# Mutating an antibody Fv against a GNAT family acetyltransferase

The target is an acetyltransferase (GNAT) family protein from Gammaproteobacteria.

Target sequence: MNIEYRFIDVETDYETCYEFRKDAYFCSFATYQGFETFIEGYKERLLERIHHPDWFYFHLWYGGRIIGQLEFRCFSTLKKTGYLHLIYLAAEYRGMGLAGELERFIAGRLMEKGCQYCLLSVSRSNQRTLIHYAKFGWHYDSPNPKHDTTDFYLRVLSE

Starting Fv, with its heavy chain (HC) and light chain (LC) each numbered sequentially: VH: QVQLQQSGAELVKPGASVKLSCKASGYTNPTFFFHWVKQRPGQGLEWIGEILHLGGVANYNQIFEGKATLTVDKSSTTAYLQLSSLTSEDSAVYYCARTASVTSPMAYWGQGTSVTVSS VL: DIVMTQSPSSLTVTAGEKVTMTCKSSQSLYDEELDLLLLTWYQQIPGQPPKLLIYWASKRASGVPDRFTGSGSGTDFTLTISSVQAEDLAVYYCQNGLTVPHTFGVGTKLELK

The predicted pose of the binder on its target:
Amino acid sequence: MNIEYRFIDVETDYETCYEFRKDAYFCSFATYQGFETFIEGYKERLLERIHHPDWFYFHLWYGGRIIGQLEFRCFSTLKKTGYLHLIYLAAEYRGMGLAGELERFIAGRLMEKGCQYCLLSVSRSNQRTLIHYAKFGWHYDSPNPKHDTTDFYLRVLSE
Amino acid sequence: QVQLQQSGAELVKPGASVKLSCKASGYTNPTFFFHWVKQRPGQGLEWIGEILHLGGVANYNQIFEGKATLTVDKSSTTAYLQLSSLTSEDSAVYYCARTASVTSPMAYWGQGTSVTVSS
Amino acid sequence: DIVMTQSPSSLTVTAGEKVTMTCKSSQSLYDEELDLLLLTWYQQIPGQPPKLLIYWASKRASGVPDRFTGSGSGTDFTLTISSVQAEDLAVYYCQNGLTVPHTFGVGTKLELK
């Protein structure tokens, strides 16, 4: 099964990005409350960042359909550390064994840029996602001081 | 309570190598960095480098590349600083420190290890 | 590398006085992912290891008296001691928490008359 990784075409496919983020938000927090503030300025940020060498915005394509979305960057606060902003699969494509390929793709792109680690923030209430992260070698780190319902997790990319 | 126990003072000859240890104990988060800091008598603090307690490639201040080697034994939660080709410039107190998490500063410090390079 | 410039190099004051010292970084220490200023202050009392004093530019570490106040923005940071006590005799260091190498300033020495 071949997933095609394409840079997001914001002009054509922004509505898909919006809907994926909305679903991901609900998966993380079990509510849409606060989503309108969260998503404020998102299209403008995509347009600004989509071609930057240190920002990665991908749609996952299969059978002519967009089935997922990845958002990550190189070189966050911790030098040699990437940051994973979004790893998303549409509901009908979850549980099909794709997660490992996505984790390897993200790690590969970050390691090509010289990263050794990756950081993310995830809701404590998102048990399914926490199980996924534990399976793929993410370690609990600390509460996120910016968002009191989320925690930081760290991955060593070469593992 | 987190504690950092450093190895004892070293008296060594020029040109030799020395390996300092720093054992972390107490309740700890799953992930943190060890850091090493040099302080010569009457001088300020110099950041040597950092290494994740889970292991991996260390990050160095470039002025210590070739001089310092950082390693970790993750099973014992012990960091090591090896100093090579010692000169009088290497005579200092060497502190280990650790973060509370990978996103936080150096919250916990050892007592330091004195290294004296004598001719 | 981010250069950390502290001033003054030393202060001699009377107990009870207000003391202000500064730290300037050659680049912004703002981290957008954390939404924090990653400037750290340490206190080193003579004969002791450094101790974490202030982190994220303005947050006091556990057990630090409220007479210690950190502030600043972007590249310009200040540590203030509102009423200096005898136990505050130390060297104060700022540190870049944003990038490797995590360089220190040269320190500000606080002495009492």

All structures and binding effects here are model predictions, so experiments might show something different.

Trial 1. Isoleucine in place of HC Val102, with aspartate in place of LC Glu33 — predicted call: worse. Both keep their partners on the target: Asp141 and Leu154 for the isoleucine, and Arg73, Tyr83 and His85 for the aspartate. Elsewhere, some contacts form, but HC Thr31 loses touch with target His139 and Asp141. The shorter acid may force a small shift in fit, though the two mutations cannot be judged separately.

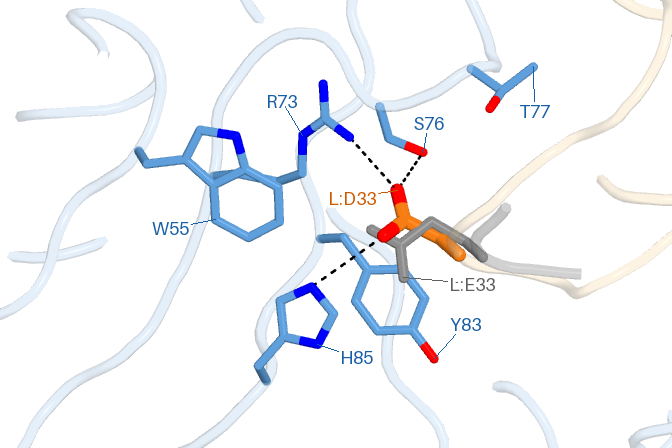
Aspartate (orange) in place of LC Glu33 (gray), with target residues including Arg73, Tyr83 and His85 in blue. Only one of the repeated predictions is pictured each time, with dashes for its possible hydrogen bonds; the discussion ignores those that don't recur across predictions.

Trial 2. With proline in place of HC Val102 and leucine in place of LC Glu32, predicted engagement of the target wanes sharply. No reliable bound structure emerges. In the template, still the starting design, the valine's backbone hydrogen-bonds to target Asp141 and the glutamate pairs with target Arg73. Proline has no backbone NH and leucine has no charge, so either could be responsible.

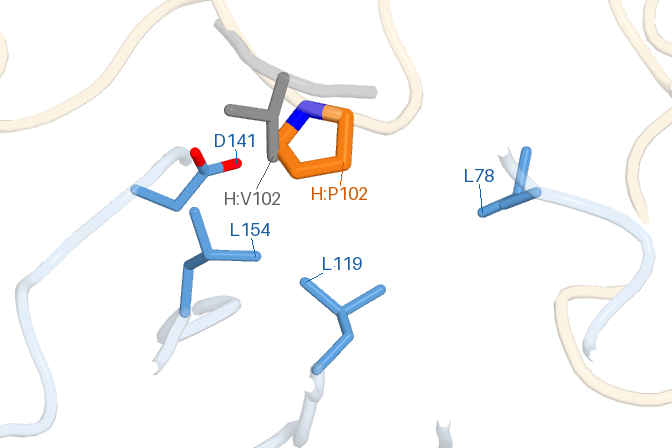
Proline in place of HC Val102, near target Leu119, Asp141 and Leu154.

Trial 3. The variant with leucine in place of HC Thr31 is predicted to show weaker binding than the template. Leucine still rests against target His139 and Leu154, but lacks the hydroxyl to hydrogen-bond with target Asp141. HC Leu52 and Leu54 also lose their packing. These losses apparently outweigh new hydrogen bonds from HC Thr103 to the same aspartate.

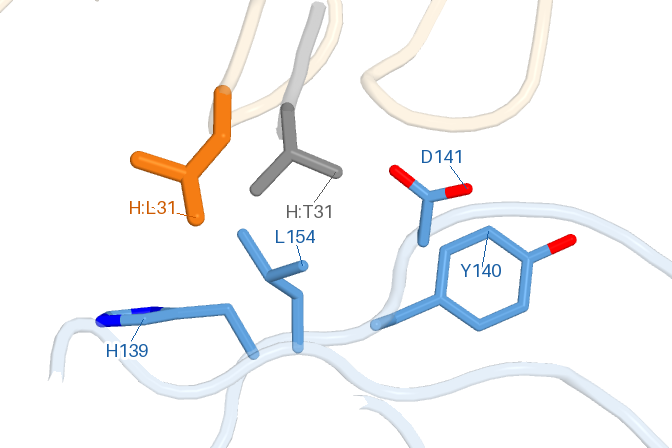
Leucine in place of HC Thr31, beside target His139, Asp141 and Leu154.

Trial 4. The variant with aspartate in place of HC Leu54 is one to drop: it is predicted to bind far worse. The leucine lies against target His139, whereas the variant cannot be placed with confidence. Losing that nonpolar contact and bringing a negative charge near target Glu159 may both hurt.

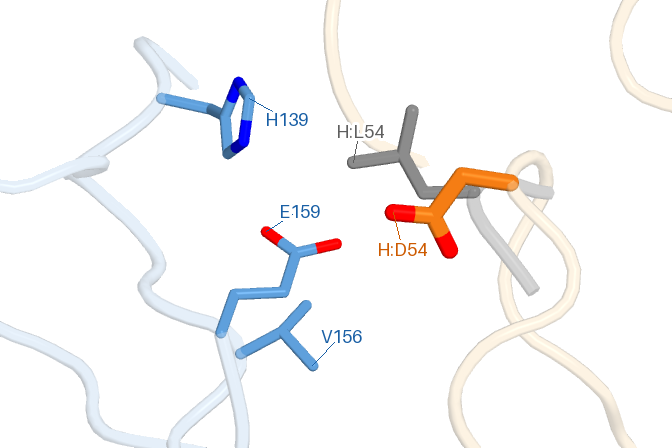
Aspartate in place of HC Leu54, overlaid on the template's pose near target His139, Val156 and Glu159.

Trial 5. In silico, affinity declines steeply with valine in place of LC Glu32 and isoleucine in place of LC Trp56. The glutamate's salt bridge to target Arg73 disappears, as does the tryptophan's contact with target Pro145, and neither replacement finds a lasting partner. Aromatic rings suit proline surfaces, and a new contact from LC Leu36 to that proline seems a poor substitute. Each mutation's share of the damage is unknown.

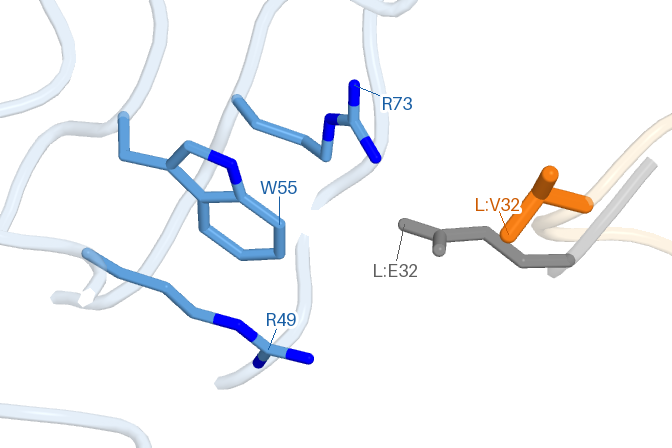
Valine in place of LC Glu32, with target Arg49, Trp55 and Arg73.

Trial 6. A change is made to the binder: tyrosine in place of HC Ala58. The predicted outcome for binding is a large decline. This CDR-H2 alanine has no stable contact with the target, and the variant yields no trustworthy complex, so contacts do not explain the result. The bulky ring might disturb the loop's shape.

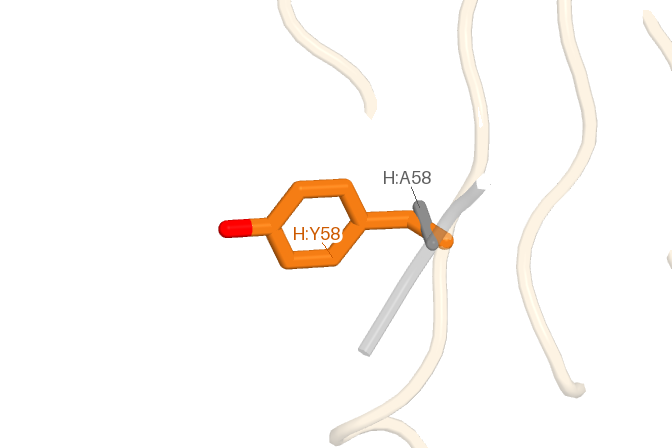
Tyrosine in place of HC Ala58, with no target residue close enough to draw.

Trial 7. Alanine in place of HC Gly55 — predicted call: better. The glycine only grazes target Tyr117, while alanine settles against target Val156. HC Val57 also gains contact with that tyrosine, and HC Thr103 hydrogen-bonds to target Asp141. The added methyl probably suits this nonpolar patch and may steady CDR-H2. This variant becomes the template.

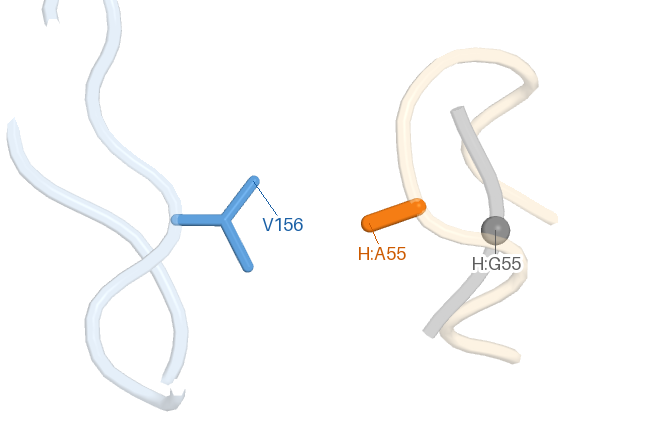
Alanine in place of HC Gly55, next to target Val156.

Trial 8. With isoleucine in place of HC Thr103 and tyrosine in place of LC Val100, modelled engagement of the target intensifies. In CDR-H3, isoleucine trades hydrogen bonds with target Asp141 and Ser142 for hydrophobic contact with target Pro145 and Phe152. In CDR-L3, valine hardly reaches target Leu78, but tyrosine lies against target Lys79 and Lys80, whose long carbon chains suit a ring. The added packing plausibly outweighs the loss of the salt bridge between LC Glu32 and target Arg73. Both mutations join the template and share the credit.

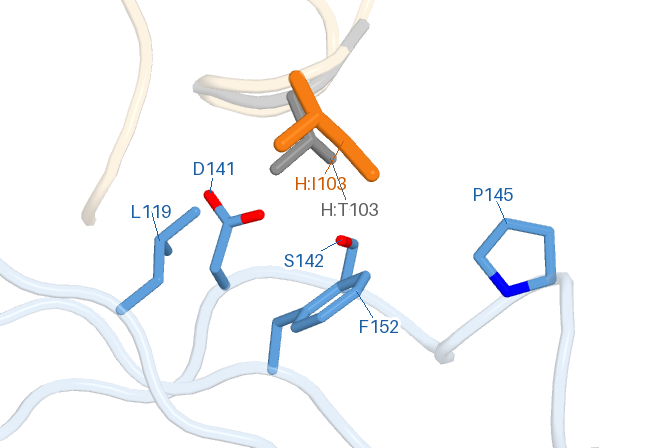
Isoleucine in place of HC Thr103, among target Asp141, Ser142, Pro145 and Phe152.

Trial 9. The variant with isoleucine in place of HC Val102 and phenylalanine in place of LC Leu38 is predicted to show stronger binding than the template. Isoleucine keeps the backbone hydrogen bond to target Asp141 and now touches target Lys79 and Leu119 instead of Leu154. Phenylalanine covers target Leu78, as leucine does. The same isoleucine belongs to the losing pair in trial 1, so the accompanying mutation or the changed template probably matters. Both mutations carry forward.

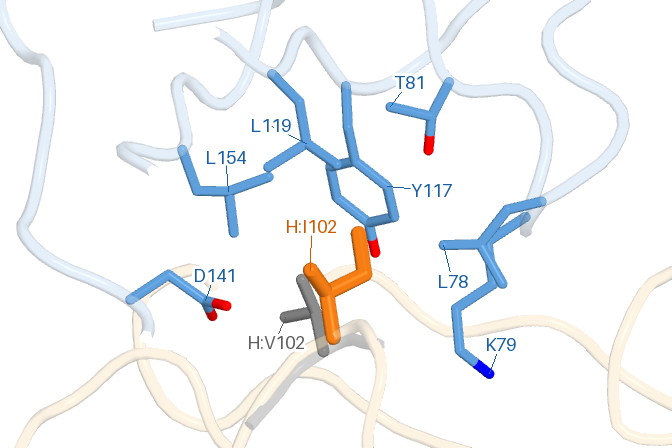
Isoleucine in place of HC Val102, with target Lys79, Leu119, Asp141 and Leu154.

Trial 10. The variant with valine in place of LC Leu34 — no real gain or loss predicted. Either side chain meets target Phe152, and neighbouring LC Asp35 adds a backbone hydrogen bond to target Lys146. A smaller hydrophobic residue seems sufficient at this CDR-L1 position. The template keeps its leucine.

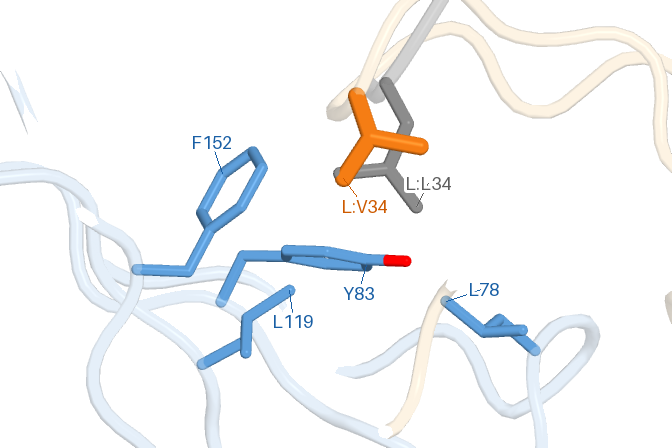
Valine in place of LC Leu34, near target Tyr83, Leu119 and Phe152.

Trial 11. In silico, affinity falls far below the template's with arginine in place of HC Leu54 and phenylalanine in place of HC Ser101. Arginine gives up target His139 for a salt bridge with target Glu159, and phenylalanine extends the serine's contact with target Asp141 to Ser142. Meanwhile, HC Thr31 loses its hydrogen bond to that aspartate, and HC Phe33 and Glu50 stop packing against target Lys79. Together with trial 4, this suggests that neither charge suits HC position 54, although the phenylalanine could also be at fault.

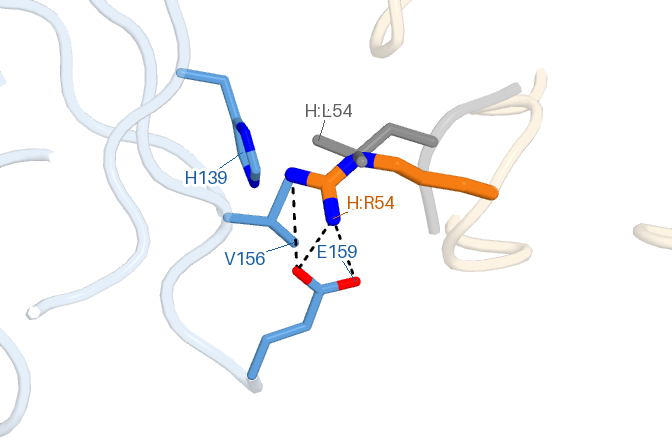
Arginine in place of HC Leu54, with target His139, Val156 and Glu159.

Trial 12. The binder receives glutamine in place of LC Tyr100, and the computed outcome for binding is essentially no change. Glutamine stays against target Lys79 but loses the tyrosine's contact with target Lys80 and its hydrogen bond to target Gln116. A new hydrogen bond from HC Asn59 to target Lys80 may help compensate, so the ring appears dispensable. The template is unchanged.

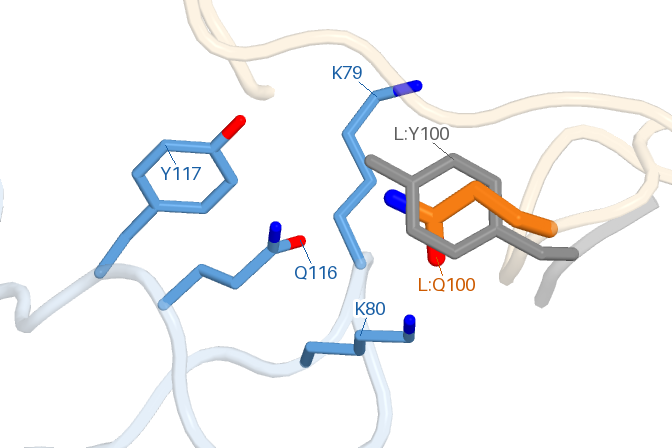
Glutamine in place of LC Tyr100, beside target Lys79, Lys80 and Gln116.

Trial 13. Tryptophan in place of HC Phe33, with serine in place of LC Tyr100 — predicted call: worse. Tryptophan preserves the contacts with target Lys79 and Tyr117, but serine keeps none of the tyrosine's contacts with target Lys79, Lys80 and Gln116. HC Glu50, Val57 and Asn59 also lose interactions in this region. Serine may simply be too short, though it is not tested alone.

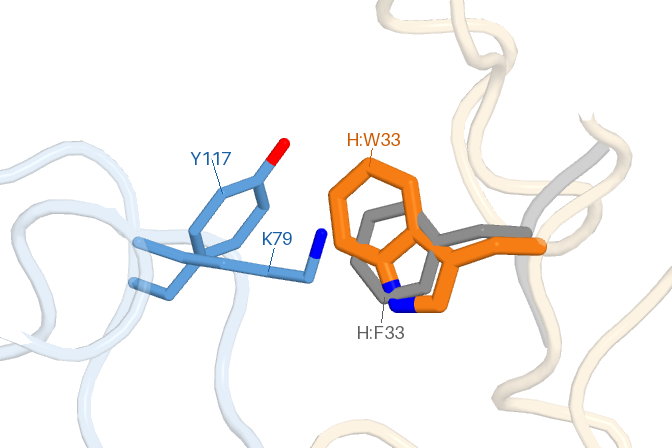
Tryptophan in place of HC Phe33, next to target Lys79 and Tyr117.

Trial 14. With aspartate in place of HC Pro30 and phenylalanine in place of LC Leu98, predicted engagement persists about unchanged. The proline merely brushes target His139, and aspartate makes no consistent contact. Phenylalanine sits on target Thr77 and Leu78 just as leucine does, so the ring seems to add little. Neither mutation is kept.

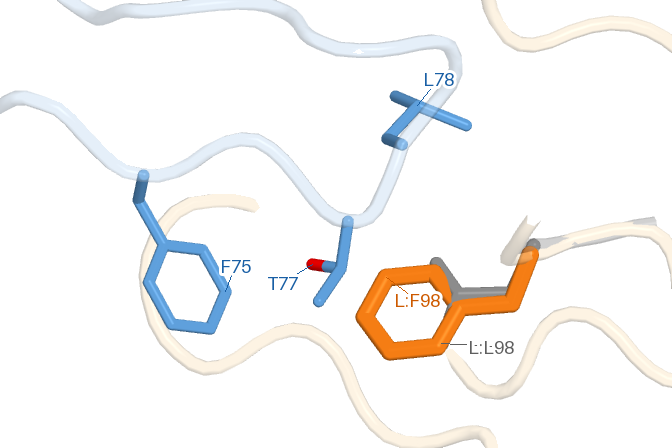
Phenylalanine in place of LC Leu98, near target Phe75, Thr77 and Leu78.

Trial 15. The variant with proline in place of HC Thr31 and tryptophan in place of HC Phe33 is expected to bind on par with the template. Proline retains packing against target Asp141 and Leu154 but forfeits the threonine's hydrogen bond. Tryptophan keeps the phenylalanine's partners, reaches target Leu154 and hydrogen-bonds to target Tyr117, perhaps offsetting that loss. Its tolerance here also points toward serine as the problem in trial 13. The template stays as it is.

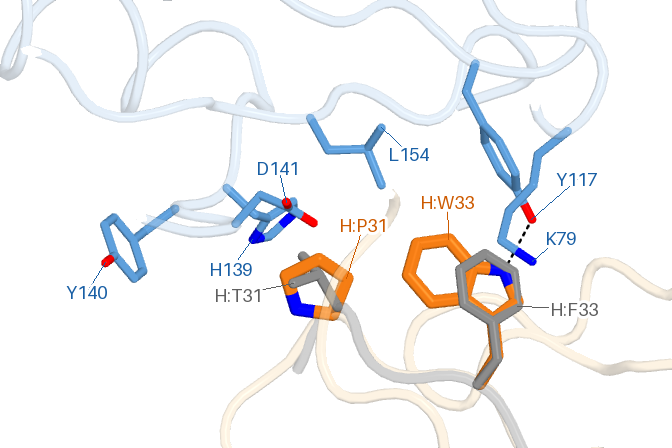
Proline in place of HC Thr31 and tryptophan in place of HC Phe33, with target Lys79, Tyr117, Asp141 and Leu154.

The best design overall comes from trial 9 and is predicted to bind far better than the start, with a confidently modelled interface. It carries HC Ala55, Ile102 and Ile103, plus LC Phe38 and Tyr100.

Final sequence: VH: QVQLQQSGAELVKPGASVKLSCKASGYTNPTFFFHWVKQRPGQGLEWIGEILHLAGVANYNQIFEGKATLTVDKSSTTAYLQLSSLTSEDSAVYYCARTASIISPMAYWGQGTSVTVSS VL: DIVMTQSPSSLTVTAGEKVTMTCKSSQSLYDEELDLLFLTWYQQIPGQPPKLLIYWASKRASGVPDRFTGSGSGTDFTLTISSVQAEDLAVYYCQNGLTYPHTFGVGTKLELK

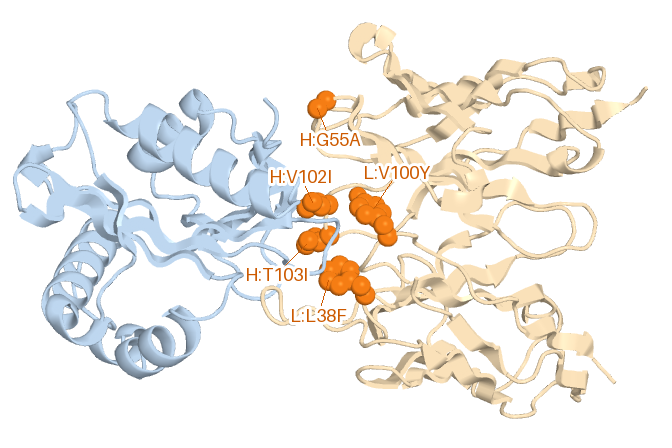
The final complex, with the target in pale blue, the binder in pale orange and the side chains that differ from the start as orange spheres.

For this target, the predictions favor nonpolar packing across its strands and nearby loops. In CDR-H3, aliphatic residues at HC 102 and 103 cover target Leu119, Pro145 and Phe152. An aromatic residue at HC 33 meets target Lys79 and Tyr117, while HC Leu54 and a small Ala55 fit target His139 and Val156. Hydrophobic residues at LC 34, 38 and 98 cover target Phe152 and Leu78, with some freedom in size. LC 100 appears to do best with a side chain long enough to reach target Lys79, such as tyrosine or glutamine.

The favored design also holds on to several polar anchors: HC Thr31 and the backbone of HC 102 hydrogen-bond to target Asp141, HC Glu50 pairs with target Lys79, and LC Glu33 engages target Arg73 and His85. The predictions argue directly against leucine at HC 31, aspartate at HC 54 and tyrosine at HC 58. Less certainly, because the mutations come in pairs, they disfavor arginine at HC 54, phenylalanine at HC 101, proline at HC 102, nonpolar residues at LC 32, a shorter acid at LC 33, loss of the ring at LC 56 and serine at LC 100.